# Designing a minibinder against DNA polymerase III subunit chi

Let's begin with a phenylalanine. It sits in a loop of our target, the chi subunit of DNA polymerase III from Alphaproteobacteria, where several side chains of the starting 71-residue minibinder gathered around its ring. All the structures and outcomes here are computational predictions, untested by experiment.

The target sequence, possibly a single domain: MAVNFYQLATRGAEAVLPALAVKAMDAGHRIVVRAEAAQLALLDAALWRFAADSFVPHGIDTALGPERAARQPLLLSEASLPAANGADCLIQVGGDLPDDLGGLARALFLFDAEGTEVARARWRRLGEVTRVYWREGEGGRFEKAG

The starting binder: MSEDEKELEKLEKELKKKIKKRLKDYDEEKLEKVLEKHRKKIKRVAEARDEDYLERYIPKMVRAFIKEVLR

A model of the two together, with the target as the first chain:
């Protein structure tokens, strides 16, 4: 299991999430995106606006209902794990990663300046899982920093 | 092959058929190449079985595929 920490600087999560999600889906993962309700609305809109050939079926779990939520390859949710769609990849936007990451093959933690102290504390508590730190580089691309 | 795998193949074929009908006036060989290039994406859409998503998304998908076929 690998945990990727993405430090946001000039771009918000809604600018970054769609490309990360497509990459994870192309790798064969089912995804749950966890965030607060207001953020989920922005992320939902961003997924609809993303490149026309990206093909990202998605939705917010409470808006879809349980049957449709279970079918989505990407589910937007405030709920605790496990996700209703059986996701093995978590993208946490803000807040903190769940304490228990069991059952996940991959986790991504997207945080901004305000979330840095929480992210650093979590990094130190992860134990022996693989972890990678990405910073926003020139041109808005993420570059490995640790 | 499991019953779930057979059902997925059927859904995938039905989705490809809908796409091909929208693009019937374009070069079929190029269209097949574009569909194969995006096979994983088409499969994930078929697996979701979400008619609301499909109705909203199909116009965008068709436009993107037309551009690719005409390149």
């Amino acid at each position: 299991m690998a945990v990727n920490f993405y430090q946001l600087a000039t771009r918000g999560a809604e600018a970054v999430l769609p490309a990360l999600a497509v990459k994870a889906m192309d790798a064969g993962h089912r995804i749950v995106v966890r965030a607060e309700a207001a953020q989920l609305a922005l992320l939902d809109a961003a997924l609809w606006r993303f490149a026309a050939d990206s093909f990202v079926p998605h939705g917010i779990d409470t808006a879809l209902g349980p049957e449709r939520a279970a079918r989505q390859p990407l589910l937007l949710s405030e709920a605790s794990l496990p996700a209703a769609n059986g996701a093995d990849c978590l993208i946490q936007v803000g807040g903190d990663l769940p304490d228990d990451l069991g059952g996940l093959a991959r986790a991504l933690f997207l945080f901004d300046a305000e979330g840095t102290e929480v992210a650093r504390a979590r990094w130190r508590r992860l134990g022996e899982v693989t972890r990678v730190y990405w910073r926003e580089g020139e041109g808005g691309r993420f570059e490995k920093a640790g | 092959m499991s019953e779930d795998e057979k059902e997925l193949e059927k859904l995938e074929k039905e989705l490809k058929k809908k796409i091909k009908k929208r693009l019937k006036d374009y070069d079929e060989e190029k269209l097949e190449k574009v569909l194969e290039k995006h096979r994983k994406k088409i499969k994930r859409v078929a697996e979701a079985r979400d008619e609301d998503y499909l109705e909203r998304y199909i116009p965008k998908m068709v436009r993107a595929f037309i551009k690719e076929v005409l390149r």

That ring was the target's Phe55. Nearby on the target lay Pro57, Trp48 and exposed loop backbone, flanked by the charges of Asp26 and Arg68. The binder faced them with its second and third helices and the loop between. Each trial mutated the best binder so far, which I'll call the baseline, and was compared with it.

## Trial 1: Val45Pro

Val45Pro was predicted to destabilize the complex severely. The binder's Val45, in helix 2, had rested against the target's Phe55 and Pro57, and the variant could not be placed reliably. Proline lacks a backbone NH, so it probably disrupted the helix carrying these contacts.

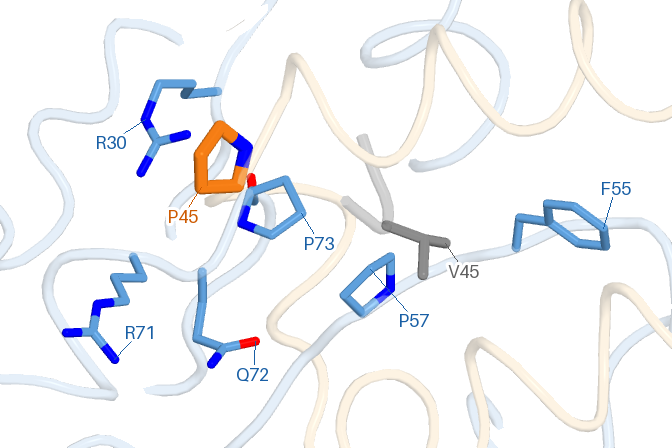
Val45Pro laid onto the earlier pose near target Phe55 and Pro57, with the old side chain gray, the new one orange and target residues blue. Each close-up shows one of several predicted models, with close polar atoms joined by dashes; the text goes by what most predictions agree on, which may be fewer bonds.

## Trial 2: Lys41Leu/Arg44Met/Lys60Val

With Lys41Leu/Arg44Met/Lys60Val we got a design expected to be a much weaker binder, and no dependable pose. All three original residues had hydrogen-bonded to target backbone: Lys41 at Asp53, Arg44 at Ser54 and Phe55, and Lys60 at Trp48. Arg44 also formed a salt bridge with the target's Asp26. Hydrophobic side chains cannot supply those bonds, though we can't apportion the blame from this trial.

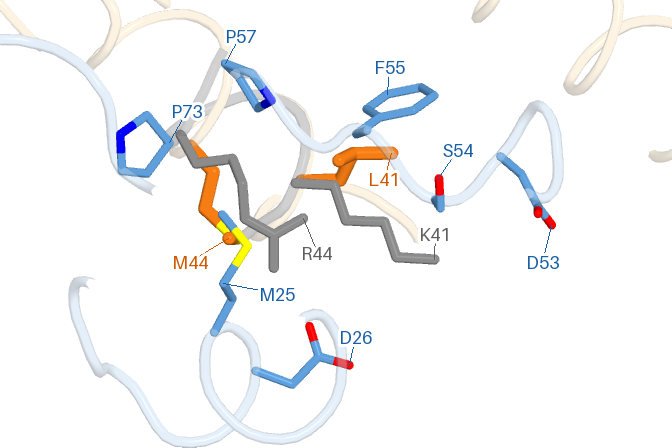
Arg44Met and Lys41Leu laid onto the earlier pose near target Asp26, Asp53, Ser54 and Phe55.

## Trial 3: Lys40Leu/Glu47Arg/Phe65Tyr

Lys40Leu/Glu47Arg/Phe65Tyr was computed to be highly unfavorable, leaving the binding mode uncertain. In helix 2, Lys40 had only grazed the target's Asp26, and Glu47 its Arg71. Phe65, in helix 3, had lain against target Phe55. Charge repulsion near Arg71 or a hydroxyl in a nonpolar contact might be responsible, but neither was tested alone.

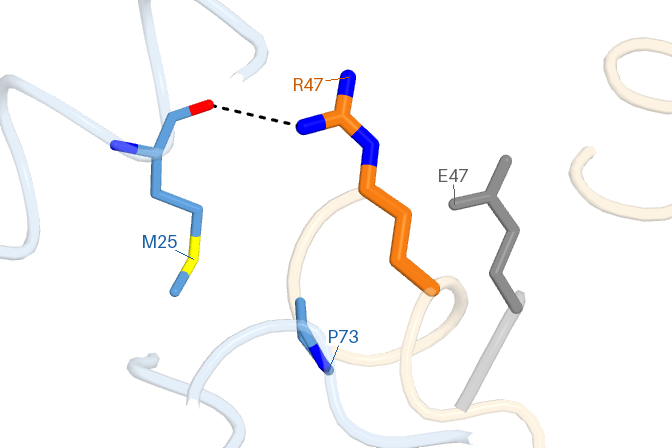
Glu47Arg with target Met25 and Pro73.

## Trial 4: Arg44Lys

The predicted effect of Arg44Lys was strongly negative, and no trustworthy pose emerged. Besides making its polar bonds, the binder's arginine had leaned on the target's Met25 and Pro57. Lysine keeps the charge but lacks the broad guanidinium group that can reach several acceptors at once. Charge alone was apparently not enough.

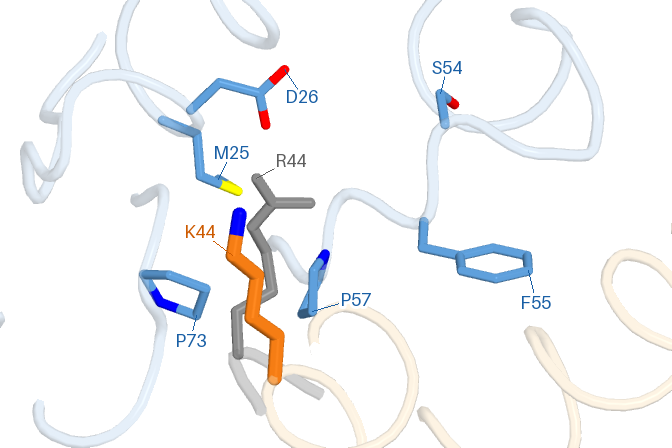
Arg44Lys with target Met25, Asp26, Ser54, Phe55 and Pro57.

## Trial 5: Arg44Gln

Arg44Gln was predicted to destabilize the complex, again without a settled pose. Glutamine can donate hydrogen bonds, but it is shorter and cannot form a salt bridge with the target's Asp26. Why it fared less badly than lysine is unclear.

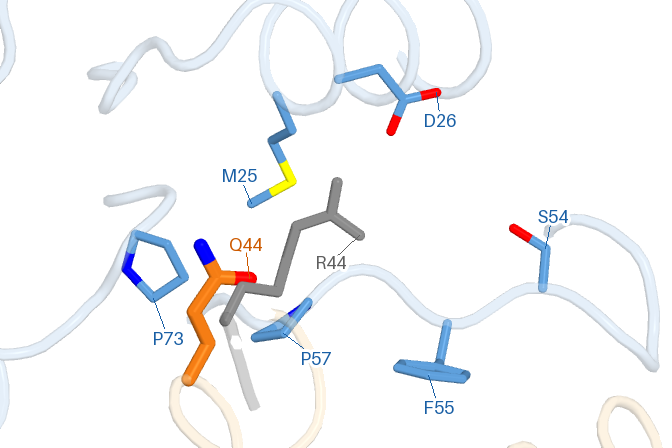
Arg44Gln with target Met25, Asp26, Ser54 and Phe55.

## Trial 6: Lys16Glu/His38Tyr/Ala48Ser

Lys16Glu/His38Tyr/Ala48Ser was computed to be unfavorable, and its placement was unresolved. Neither Lys16 in helix 1 nor His38 in helix 2 had touched the target consistently, while Ala48 had sat against the target's Pro57. Serine may suit that nonpolar ring less well, but the mutations can't be separated here.

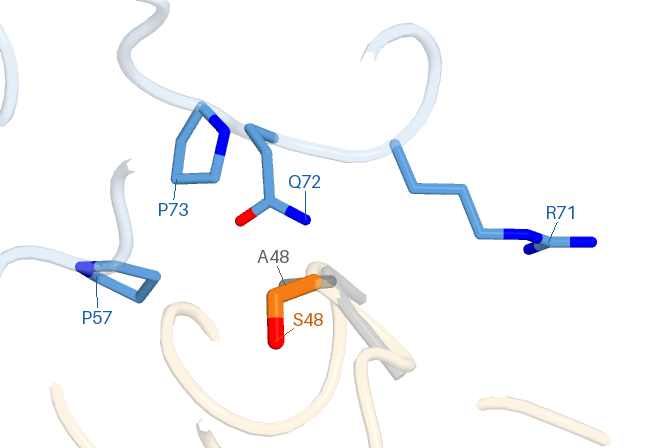
Ala48Ser with target Pro57, Arg71, Gln72 and Pro73.

## Trial 7: Asp52Glu

Asp52Glu was predicted to stabilize the complex, and it became the baseline. Near the start of binder helix 3, both the old and new acids formed a salt bridge with the target's Arg68. Glutamate's extra methylene may have eased the reach, and it generally suits a helix better than aspartate.

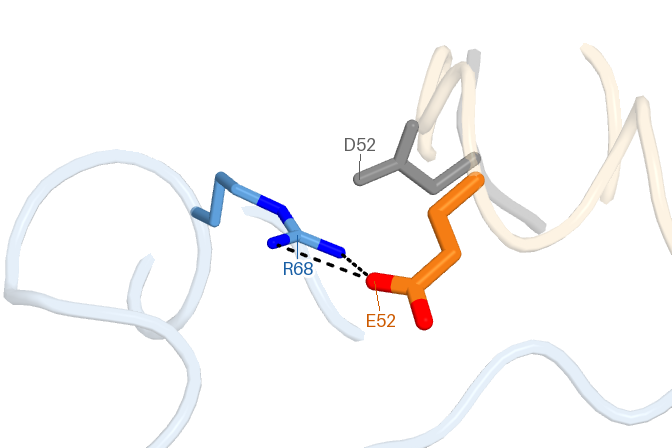
Asp52Glu with target Arg68.

## Trial 8: Lys60Pro

For Lys60Pro, the predicted effect was sharply negative, with no credible docking. Lys60 had hydrogen-bonded to the backbone of the target's Trp48 and touched its Ala52. Proline removes the donor and likely distorts helix 3 as well.

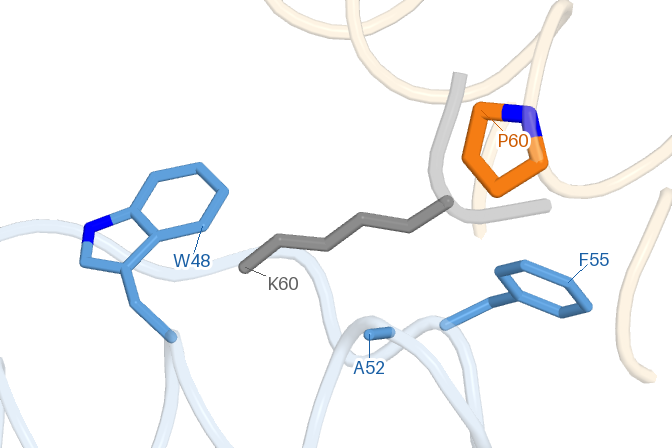
Lys60Pro with target Trp48, Ala52 and Phe55.

## Trial 9: Arg44Leu

Arg44Leu was expected to be a weaker binder. Leucine touched the target's Met25 and Pro73, but the salt bridge and backbone bonds were gone, and the binder shifted. Its Tyr53 and Tyr57 found new contacts, while its Val45, Ala48 and Asp50 lost theirs with target Phe55, Pro57 and Gln72, respectively. I infer that arginine had helped hold the binder in register.

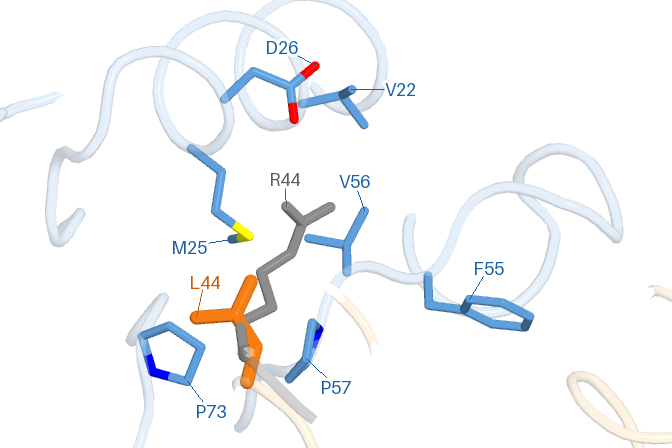
Arg44Leu with target Met25, Asp26, Phe55, Pro57 and Pro73.

## Trial 10: Lys41Leu

On its own, Lys41Leu was computed to be very unfavorable, and the pose became indeterminate. This helix 2 lysine had lain along the target's Phe55 and bonded to the backbone of its Asp53. Leucine offers only nonpolar surface, which suggests that the amino tip mattered.

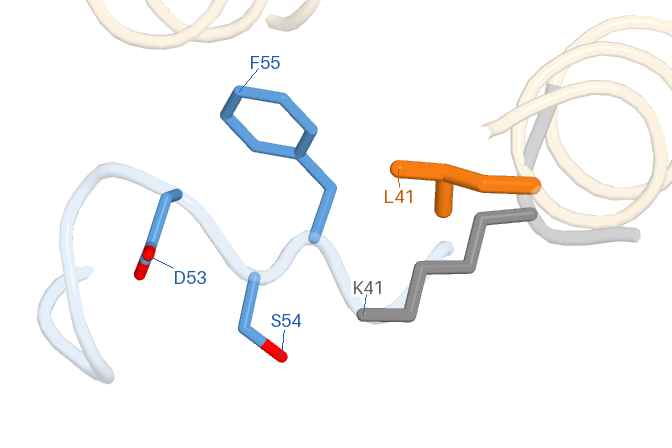
Lys41Leu with target Asp53, Ser54 and Phe55.

## Trial 11: His38Tyr

His38Tyr alone had a positive predicted effect and joined Glu52 in the baseline. By now the binder's His38 was touching the target's Asp53 and Phe55, and tyrosine kept the same partners. Its larger ring may have covered them better. Notice that this mutation had also been in the unfavorable combination of trial 6, on an earlier baseline.

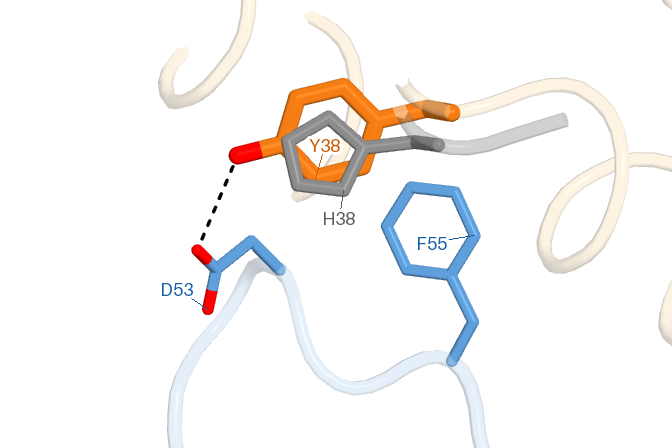
His38Tyr with target Asp53 and Phe55.

## Trial 12: Tyr57Leu

Tyr57Leu was predicted to destabilize the complex greatly. In helix 3, tyrosine had touched the target's Ala52 and Phe55 and hydrogen-bonded to their backbone and that of Ala51. Leucine made only nonpolar contacts, with target Trp48, Phe55 and Pro57. The binder's Lys60 gained a bond to target Phe50, but its Arg44 lost its backbone bonds and its Val45 left Phe55. The new packing seemingly did not repay those losses.

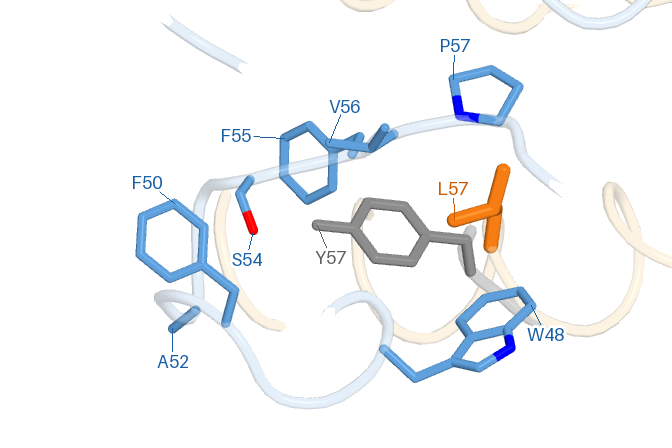
Tyr57Leu with target Trp48, Ala52, Phe55 and Pro57.

## Trial 13: Ala48Thr/Tyr53Ile/Tyr57Leu

Ala48Thr/Tyr53Ile/Tyr57Leu was expected to be a stronger binder, and all three mutations entered the baseline. Thr48 stayed against the target's Pro57, without alanine's backbone bond to Arg71. Ile53 kept contact with target Trp48 and Pro57 but gave up tyrosine's bond to Val56. Leu57 met the same partners as in trial 12, and the binder's Lys60 gained bonds to the backbone of target Phe50 and Ala51.

Yet the binder's Arg44 and Val45 suffered the same losses as with Leu57 alone, so the contacts don't fully explain the reversal. Perhaps Thr48, Ile53 or both let the leucine fit more snugly.

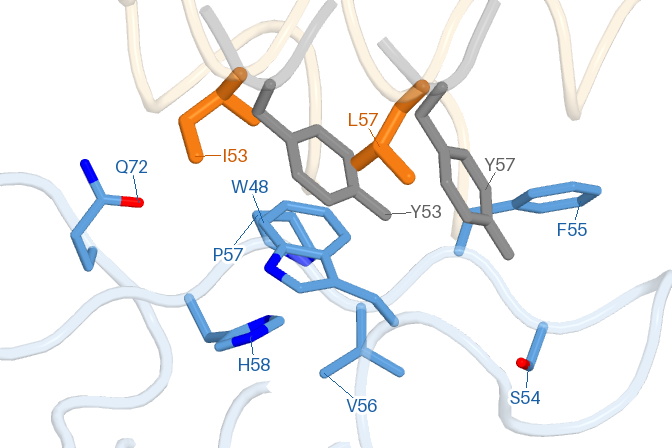
Tyr57Leu and Tyr53Ile with target Trp48, Phe55, Val56 and Pro57.

## Trial 14: Met61Glu

The predicted effect of Met61Glu was heavily negative, and the binder found no convincing position. Met61, in helix 3, had lain against the target's Phe55. Glutamate would put a charge beside that nonpolar ring, probably at a high cost in lost hydration.

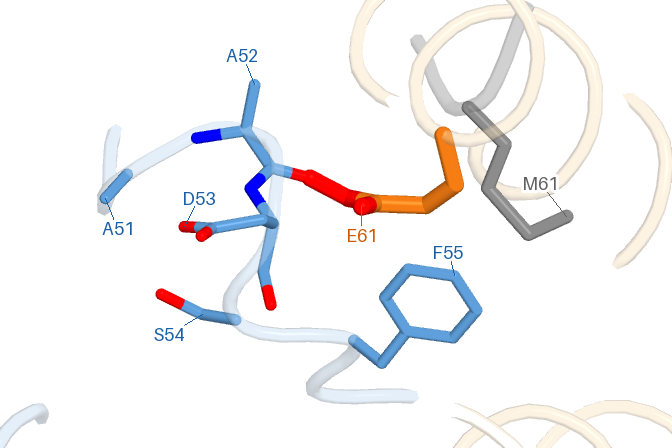
Met61Glu with target Ala52, Asp53 and Phe55.

## Trial 15: Val45Gly

Val45Gly was computed to be deeply unfavorable. Valine had been touching the target's Pro57, whereas glycine scarcely reached it or Phe55. Despite some gains by the binder's Arg49 and Lys60, its Tyr38 left target Asp53 and Phe55, and its Thr48 left Pro57. Like proline, glycine suits helices poorly, and it probably left a gap too.

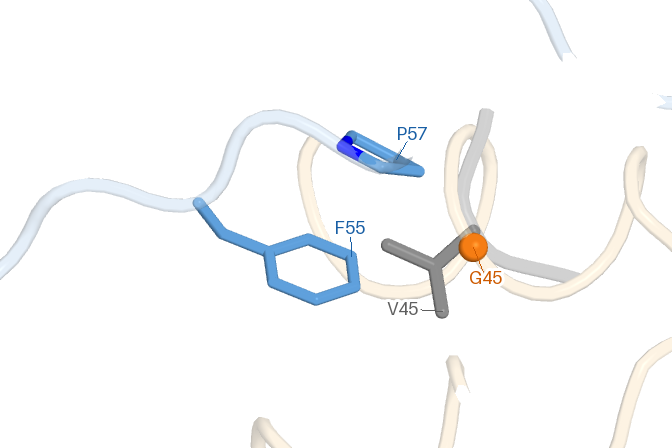
Val45Gly with target Phe55 and Pro57.

## Trial 16: Lys41Leu/Arg44Met/Val45Met

Lys41Leu/Arg44Met/Val45Met was expected to bind far more weakly. Nonpolar contacts survived: Leu41 with the target's Phe55, Met44 with its Met25 and Pro73, and Met45 with its Pro57. The bond to target Asp53 and the salt bridge to Asp26 did not, and the binder's Tyr38, Ile53 and Lys60 also lost contacts. That fits the earlier single mutations at 41 and 44, but says little about Met45.

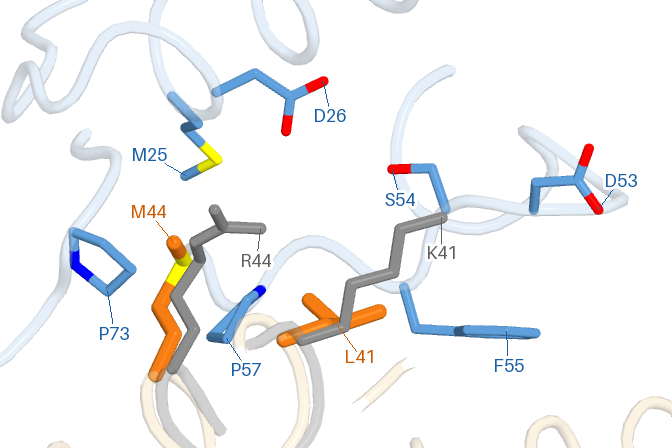
Arg44Met and Lys41Leu with target Met25, Asp26, Asp53 and Phe55.

## Trial 17: Ala64Val

Ala64Val was computed to be essentially neutral and was not kept. In helix 3, valine retained alanine's contact with the target's Phe55 and added Ala52 and Asp53. Meanwhile the binder's Lys60 lost its hold on target Phe50, Ala51 and Ala52, so gains and losses may have cancelled.

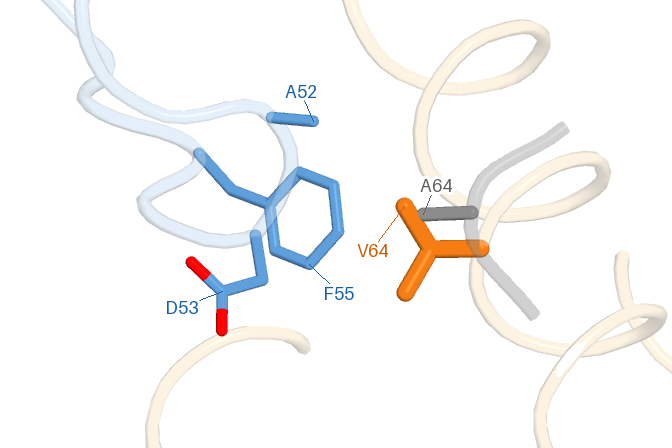
Ala64Val with target Ala52, Asp53 and Phe55.

## Trial 18: Met61Tyr

Met61Tyr was predicted to destabilize the complex. Tyrosine still touched the target's Phe55, but the binder's Leu57 lost contact with that ring, and its Lys60 lost the bond to target Ala51. A rigid aromatic probably crowded a space that flexible methionine had fitted.

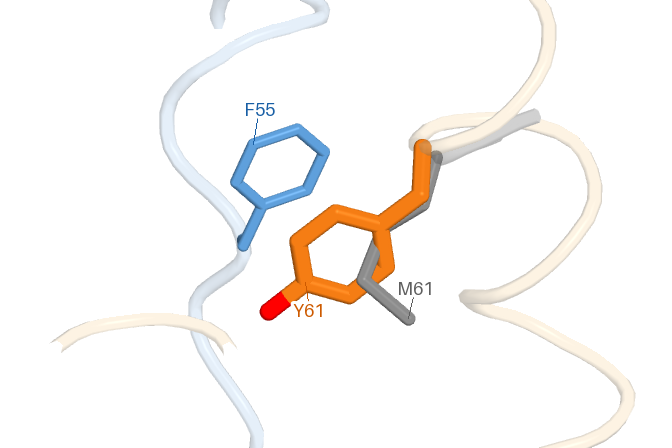
Met61Tyr with target Phe55.

## The resulting design

The best design came from trial 13 and carried His38Tyr/Ala48Thr/Asp52Glu/Tyr53Ile/Tyr57Leu. It was expected to be a much stronger binder than the start, and its interface was modelled with confidence.

Its sequence: MSEDEKELEKLEKELKKKIKKRLKDYDEEKLEKVLEKYRKKIKRVAETRDEEILERLIPKMVRAFIKEVLR

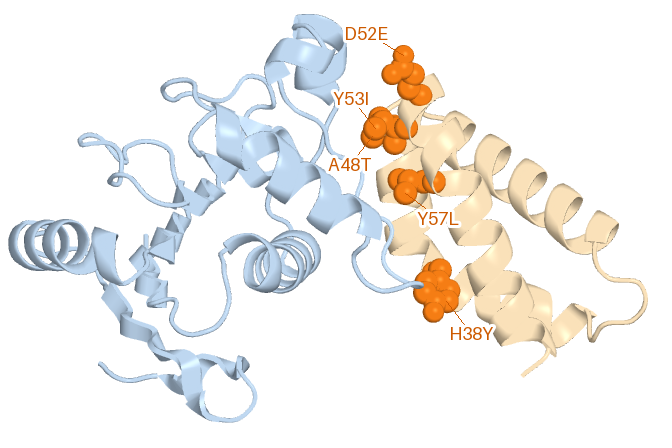
The final complex, with the target pale blue, the binder pale orange and the side chains that differ from the start as orange spheres.

## What this target wants

So, back to our phenylalanine. The predictions favor surrounding the target's Phe55 with nonpolar surface, here from the binder's Tyr38, Leu57, Met61, Ala64 and Phe65. Methionine suited position 61 better than an acid or a bulky ring, while 64 tolerated valine. The target's Pro57 was covered by binder Val45, Thr48, Ile53 and Leu57, with the last two also reaching target Trp48. Leu57 was favored only alongside Thr48 and Ile53, so treat them as a set.

The predictions also favor long, charged side chains around that patch. On the binder, that means Lys41 and Lys60 for the target's exposed backbone, Arg44 for its Asp26, and Glu52, together with Asp50, for its Arg68.

They argue against replacing Arg44, even with lysine, against trading Lys41 for a hydrophobic residue, and against proline or glycine in the contacting helices.